# Nanobody design against a CENP-V/GFA domain-containing protein

The target is a CENP-V/GFA domain-containing protein from Venturiales.

Target sequence, possibly a single domain: MPESKTYTGGCHCGANKFSIPISPPLDSPEQNLMNCNCSICARNGYIFIFTSEDAFDWKSGGFSSMTEYKFKTGKFKHYFCPTCGTSVCVNAEGMGVGLNVRTIDDIDVGSLKITKTYDGKSI

Starting nanobody, numbered sequentially along the chain: QVQLQESGGGLVQAGGSLRLSCAASGRTDSVYGYGWFRQAPGKEREFVAAVRVDRGYTYYADSVKGRFTISRDNAKNTVFLQMNSLKPEDTAVYYCAGQKEQRGAFFEDTMDYWGKGTQVTVSS

The two are predicted to dock like this:
């Protein structure tokens, strides 16, 4: 069984803060971090880990407190804080929530390994 | 290999309920999650709901959230979809699907095993 580590994170102003267990941990060699080459993902620099809505323990705000943006075909809903503009996550039509790991507290984003690029340009 | 067999489809009036079952057999220890997809005539197949084996996390399409509930009976290798408050737009063939590798999300192209489907028809 892979280990789990609980992380905290959220938007910059703190209006939307969460606690979330991630298994395996973000820096595990077995973890599958993704980026996406579509125009909105490129502008925001998303690095994704996918999980369920159920995994989020919101300490403040949450999905209903963020602004939802649908792009192109409307298949993905991008969530950002309306106060500080932080891009927190995407919801892929309920198939999964892609958490932007840049919003996670106290991690070295530059040391994380991206193992897959999602081809959002072709959608 | 894993075989998936859906049951419980049928005709129901709007506002009614149905419970779909998906029986999994074969090498079910290799399955990390199960999902339901549906396809209406002339439309693309779309995601409905999913459940992870290892954590029991559930996933729901926005169009069914609050009305449908996915659950799993570990002892019987059976996945259920309880469909309440059914609408005519829920009419479709419902497919059970299984995911061989844990991906954290249930995209259609990540599903390795598929059932033959069961028809659900919701009349007004």

Every structure and outcome described here is computed, and none is measured.

## CDR3 and CDR2 around target F50 and M95

Round 1 replaces G with L at position 104 in CDR3 and is predicted to be very harmful. The glycine lies lightly against target F50, T51, S52 and G96, while the leucine variant has no reliable placement. There may be too little room for a large side chain in this version of the loop.

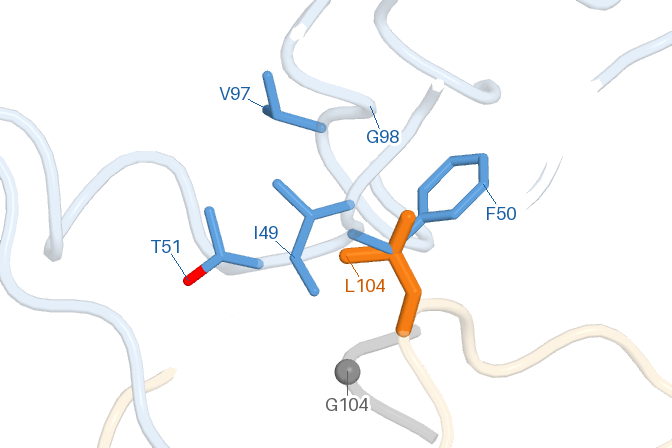
G to L at position 104, overlaid on the earlier pose near target I49, F50 and T51, with the old side chain gray, the new one orange and target residues blue. Here and below, any dashes link polar atoms that lie close in one sampled model; the description keeps to bonds found in a majority of the models.

Round 2, F to L at position 107, ranks far lower than the starting design. The ring rests against target F50, F76, A92 and M95, and with leucine the binding mode becomes uncertain. A smaller side chain probably covers this hydrophobic patch less well.

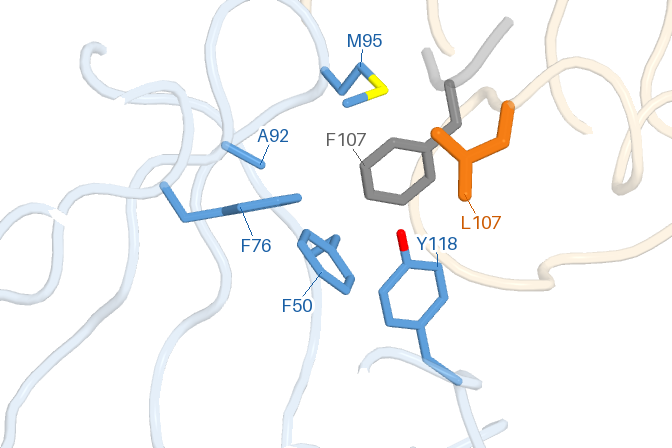
F to L at position 107, with target F50, F76, A92 and M95.

Round 3 changes Y to V at position 59 in CDR2 and is expected to hurt badly. The tyrosine spans target T51, S52, M95 and G96. Valine is likely too short to bridge them, and no dependable complex emerges. The starting design remains the incumbent, the best so far.

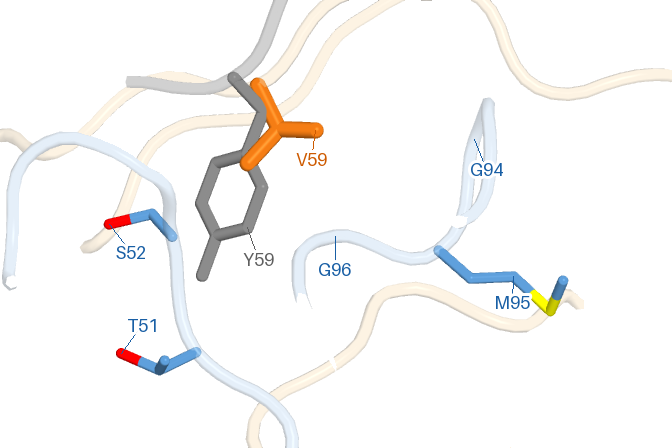
Y to V at position 59, with target T51, S52, M95 and G96.

Round 4 pairs R to K at position 52 with F to N at position 106. It is predicted to be harmless, but brings no gain and is not kept. Binder position 52 loses its faint contact with target T51, and a backbone hydrogen bond from position 106 to target M95 gives way to a light touch. The nanobody shifts, bringing its A61 and D62 to target E93 while giving up some packing on target M95 and F50, so gains and losses may cancel.

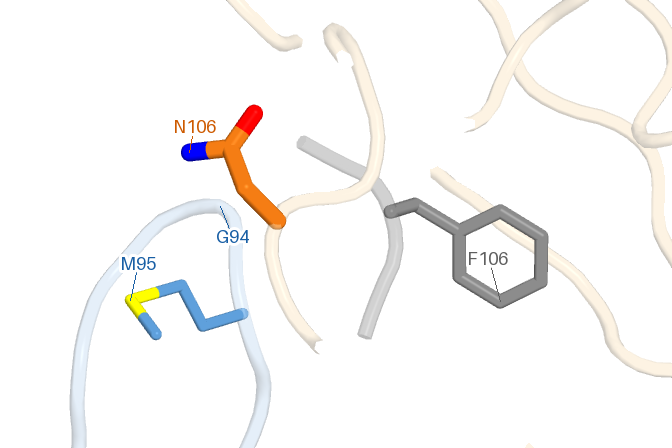
F to N at position 106 near target G94 and M95, with the old binder overlaid on the new pose.

Round 5 combines R to D at position 55, Y to S at position 57 and F to L at position 107, giving a far poorer predicted binder. In the incumbent, R55 hydrogen-bonds to target S4, and Y57 lies against target S52 and A55. The variant cannot be placed reliably. Since the replacement at 107 is damaging alone, this says little about the other two.

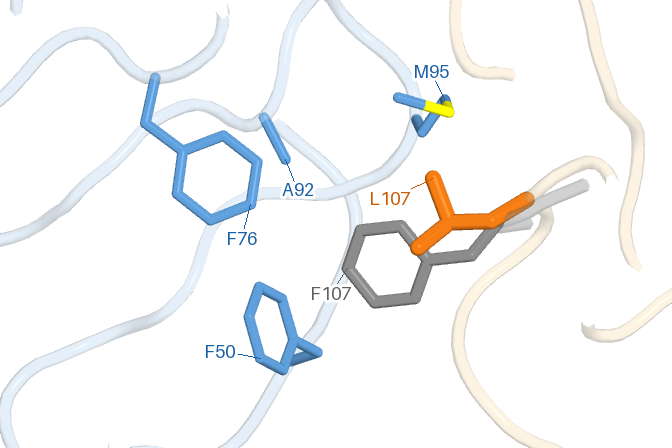
F to L at position 107, overlaid on the earlier pose near target F50, F76, A92 and M95.

## The loops facing target K116, N32 and the F50 strand

Round 6 makes R to E at position 52 and R to G at position 103, and is predicted to strengthen binding. Binder R103 sits near the similarly positive target K116, so glycine plausibly relieves a repulsion. Binder E52 has no stable target contact, but its neighbors gain hydrogen bonds: R55 to target T51 and the P21 backbone, and Y59 to the target S52 backbone. Neither replacement can be credited alone, and both enter the new incumbent.

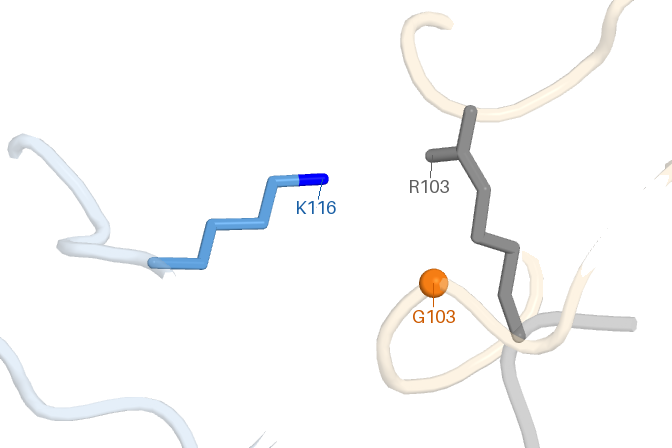
R to G at position 103, with target K116.

Round 7, F to P at position 107, ranks far below this incumbent. The ring now touches target M34 as well as F50, F76, A92 and M95. Proline presumably leaves much of that surface uncovered, and the variant finds no convincing pose.

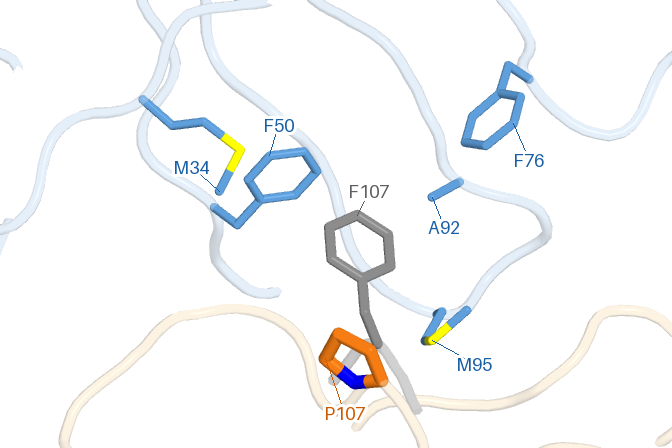
F to P at position 107, with target M34, F50, F76, A92 and M95.

Round 8 changes A to G at position 105 and ranks about level, so alanine stays. Without the methyl group, packing on target F50 and M95 fades. Binder G103 gains a backbone hydrogen bond with target F50, perhaps offsetting losses at target S52, M95 and N32.

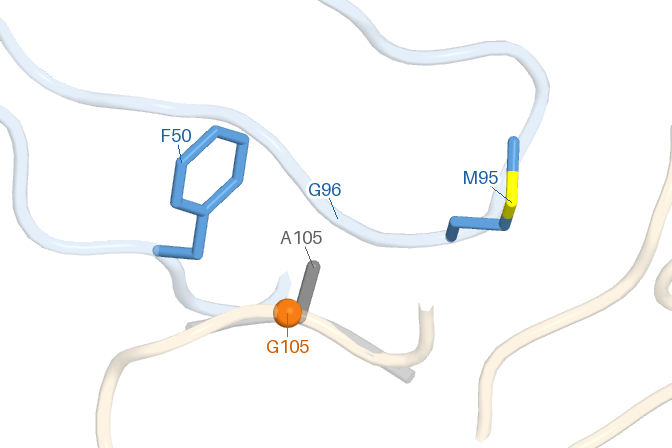
A to G at position 105, with target F50, M95 and G96.

Round 9 brings together T to Y at position 58, Y to L at position 59 and T to V at position 110, and is predicted to weaken binding greatly. Binder T58 and Y59 both hydrogen-bond to target S52, whereas T110 only grazes target K116. Losing the tyrosine is a plausible cause, as in round 3, but the pose is uncertain and the effects cannot be separated.

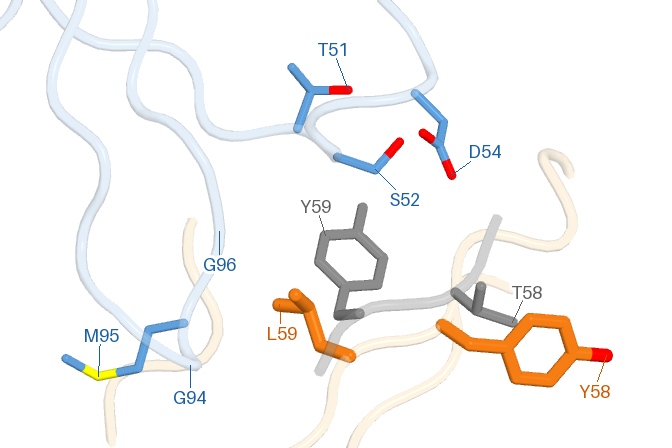
Y to L at position 59 and T to Y at position 58, with target T51, S52, D54 and M95.

In round 10, F to L at position 106 is expected to hurt severely. The backbone hydrogen bond with target M95 disappears, as does the packing of binder A105 on that residue, and binder D62 approaches the likewise negative target E93. Asparagine also loses the hydrogen bond in round 4 at no net cost, so that loss alone is an incomplete explanation.

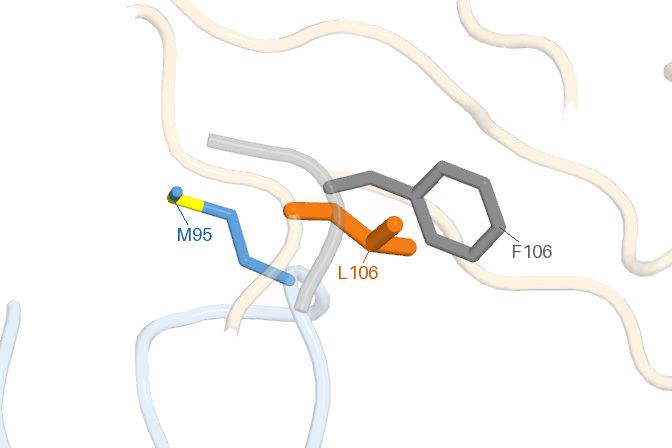
F to L at position 106, with target M95.

Round 11 makes D to S at position 54, Q to R at position 102 and G to K at position 103, and ranks lower. Binder position 54 loses its packing on target P2, while R102 retains the hydrogen bonds to target N32 and F50. Returning positive charge to the loop near target K116 may contribute, though no direct repulsion appears in the model.

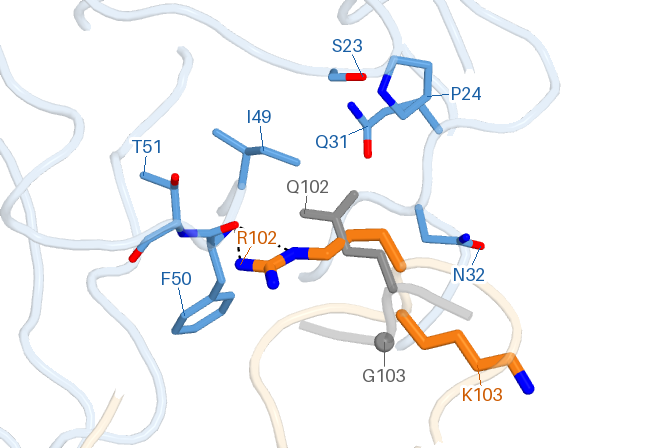
Q to R at position 102 and G to K at position 103, with target Q31, N32 and F50.

Round 12 combines Q to S at position 102, G to L at position 104 and F to P at position 107. It is predicted to be helpful and becomes the incumbent. Binder L104 settles against target N32, M34 and K116, while P107 keeps only target M95 from the ring's old patch. Binder S102 still bonds to target N32 and trades target F50 for Q31. New hydrogen bonds join binder E101 to target N32 and the binder G103 backbone to target F50.

L104 and P107 are each very harmful without the other, in rounds 1 and 7. Removing the ring may let the loop accommodate leucine, which takes over the contact with target M34, although the other changes accumulated in the design could also matter.

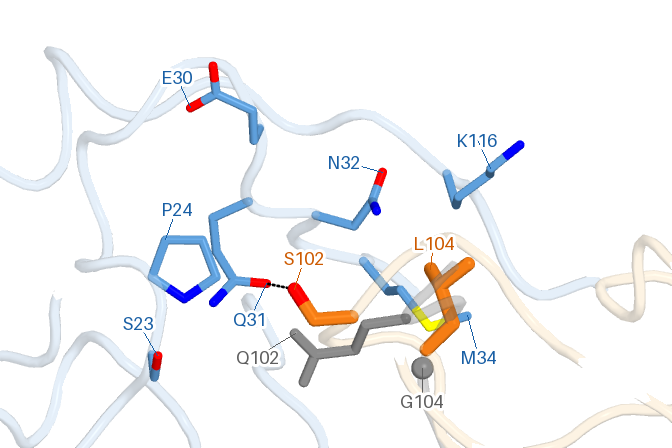
Q to S at position 102 and G to L at position 104, with target Q31, N32, M34 and K116.

Round 13 returns to A to G at position 105, and the result is a better predicted binder that is carried forward. Packing on target F50 and M95 loosens, but binder E101 gains a salt bridge with target K116, G103 a backbone hydrogen bond to target Q31, and framework F47 a contact with target G94. Glycine's flexibility may suit the remodeled loop, whereas the earlier loop of round 8 draws no net benefit from it.

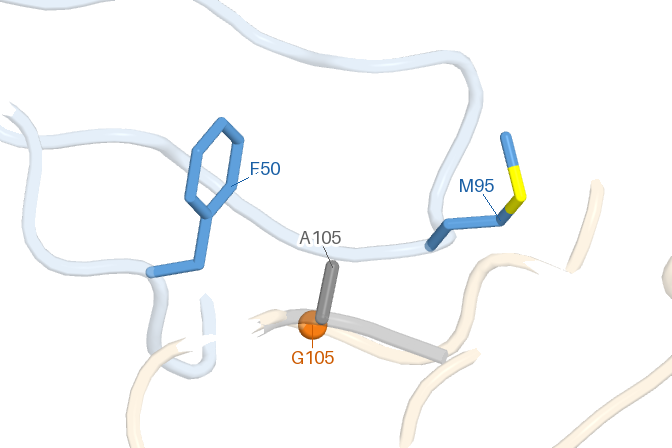
A to G at position 105, with target F50 and M95.

## The CDR2 face and binder position 106

Round 14 makes R to W at position 55, Y to A at position 57 and Y to L at position 59, and is predicted to be very harmful. It removes the arginine that bonds to target P21 and T51, along with the rings covering target S52 and its neighbors. No trustworthy pose remains, probably because so much of the CDR2 surface changes at once.

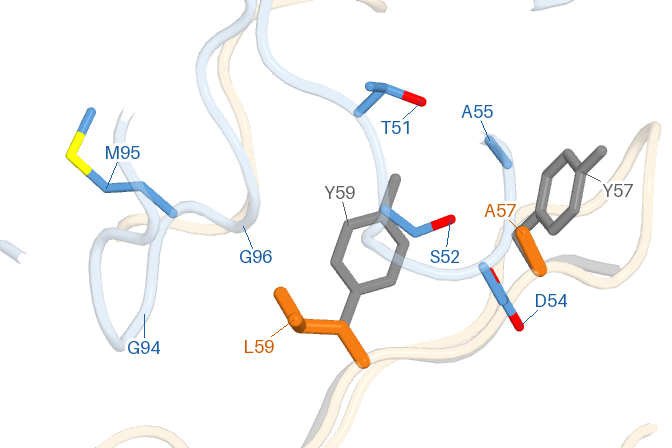
Y to L at position 59 and Y to A at position 57, with target T51, S52, D54, A55 and M95.

Round 15, D to L at position 54, yields a poorer predicted binder. Both side chains rest on target M1, so the local contacts do not explain the result. Farther away, binder G103 loses its hydrogen bond to target Q31.

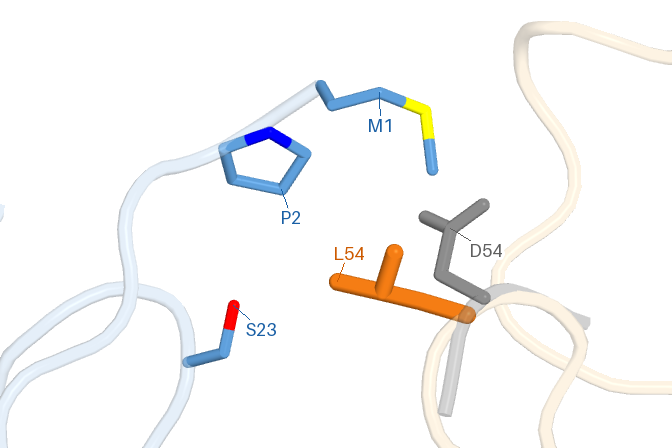
D to L at position 54, with target M1, P2 and S23.

Round 16 changes E to D at position 52 and ranks far lower. The glutamate only brushes target T51 and S52. Yet with aspartate, the hydrogen bonds from binder R55 to target T51 and from binder G103 to target Q31 vanish, though binder D54 gains one to target S23. The longer acid may help hold the loops in position.

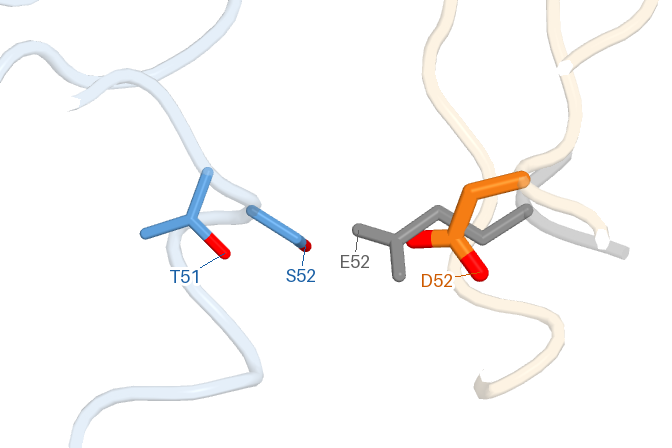
E to D at position 52, with target T51 and S52.

Round 17 repeats F to L at position 106 on the current incumbent and is predicted to weaken binding sharply. Leucine leans on target M95 but lacks phenylalanine's backbone hydrogen bond to it. The links from binder E101 to target K116 and binder G103 to target Q31 also go, suggesting that leucine disturbs the wider loop.

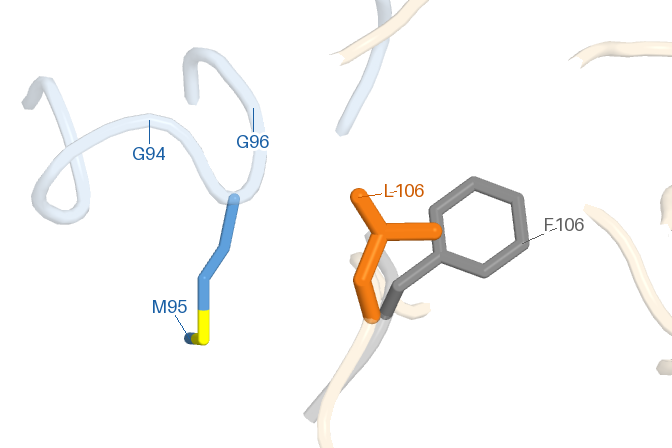
F to L at position 106, with target G94, M95 and G96.

In round 18, R to G at position 55 is expected to hurt greatly. Arginine hydrogen-bonds to target T51 and the P21 backbone and lies along target S23, none of which glycine can reach. Binder F106 also loses its backbone bond with target M95, and new packing by binder Y57 and P107 apparently does not compensate.

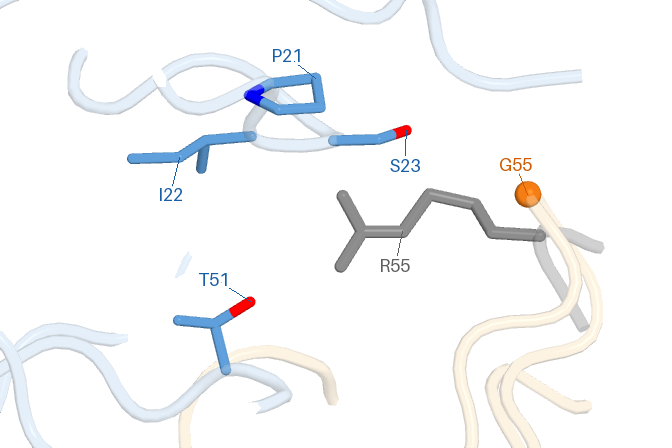
R to G at position 55, with target P21, I22, S23 and T51.

## The whole interface

The best design is the incumbent from round 13, a far better predicted binder than the start. It carries E52, S102, G103, L104, G105 and P107, and its interface is modeled with confidence.

Final sequence: QVQLQESGGGLVQAGGSLRLSCAASGRTDSVYGYGWFRQAPGKEREFVAAVEVDRGYTYYADSVKGRFTISRDNAKNTVFLQMNSLKPEDTAVYYCAGQKESGLGFPEDTMDYWGKGTQVTVSS

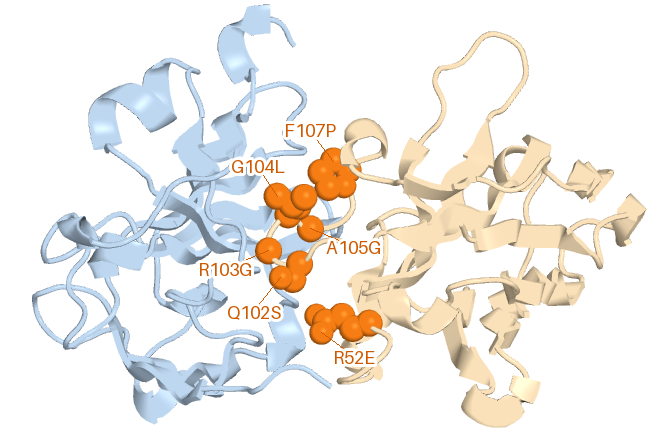
The final complex, with the target pale blue, the binder pale orange and side chains that differ from the start as orange spheres.

In CDR2, the predictions favor a long hydrogen-bond donor, R55, reaching target P21 and T51, and the aromatic Y57 and Y59 around target S52. Single replacements support R55 and Y59, while Y57 is only varied in combination. Binder position 52 does better with glutamate than aspartate, and position 54 with aspartate than leucine. From the framework, F47 covers target G94 and M95, and D62 and K65 pair with target K77 and E53, although none of these is varied.

In CDR3, the predictions favor an acidic E101 facing target K116, small residues at 102, 103 and 105 that appear to let the backbone bond to target Q31, N32 and F50, and a hydrophobic L104 on target M34. They argue against positive charge around position 103, shorter aliphatic side chains at 59 and leucine at 106, where phenylalanine is retained. Leucine at 104 and proline at 107 are favored only together, alongside S102, and without that combination the predictions favor keeping the ring at 107.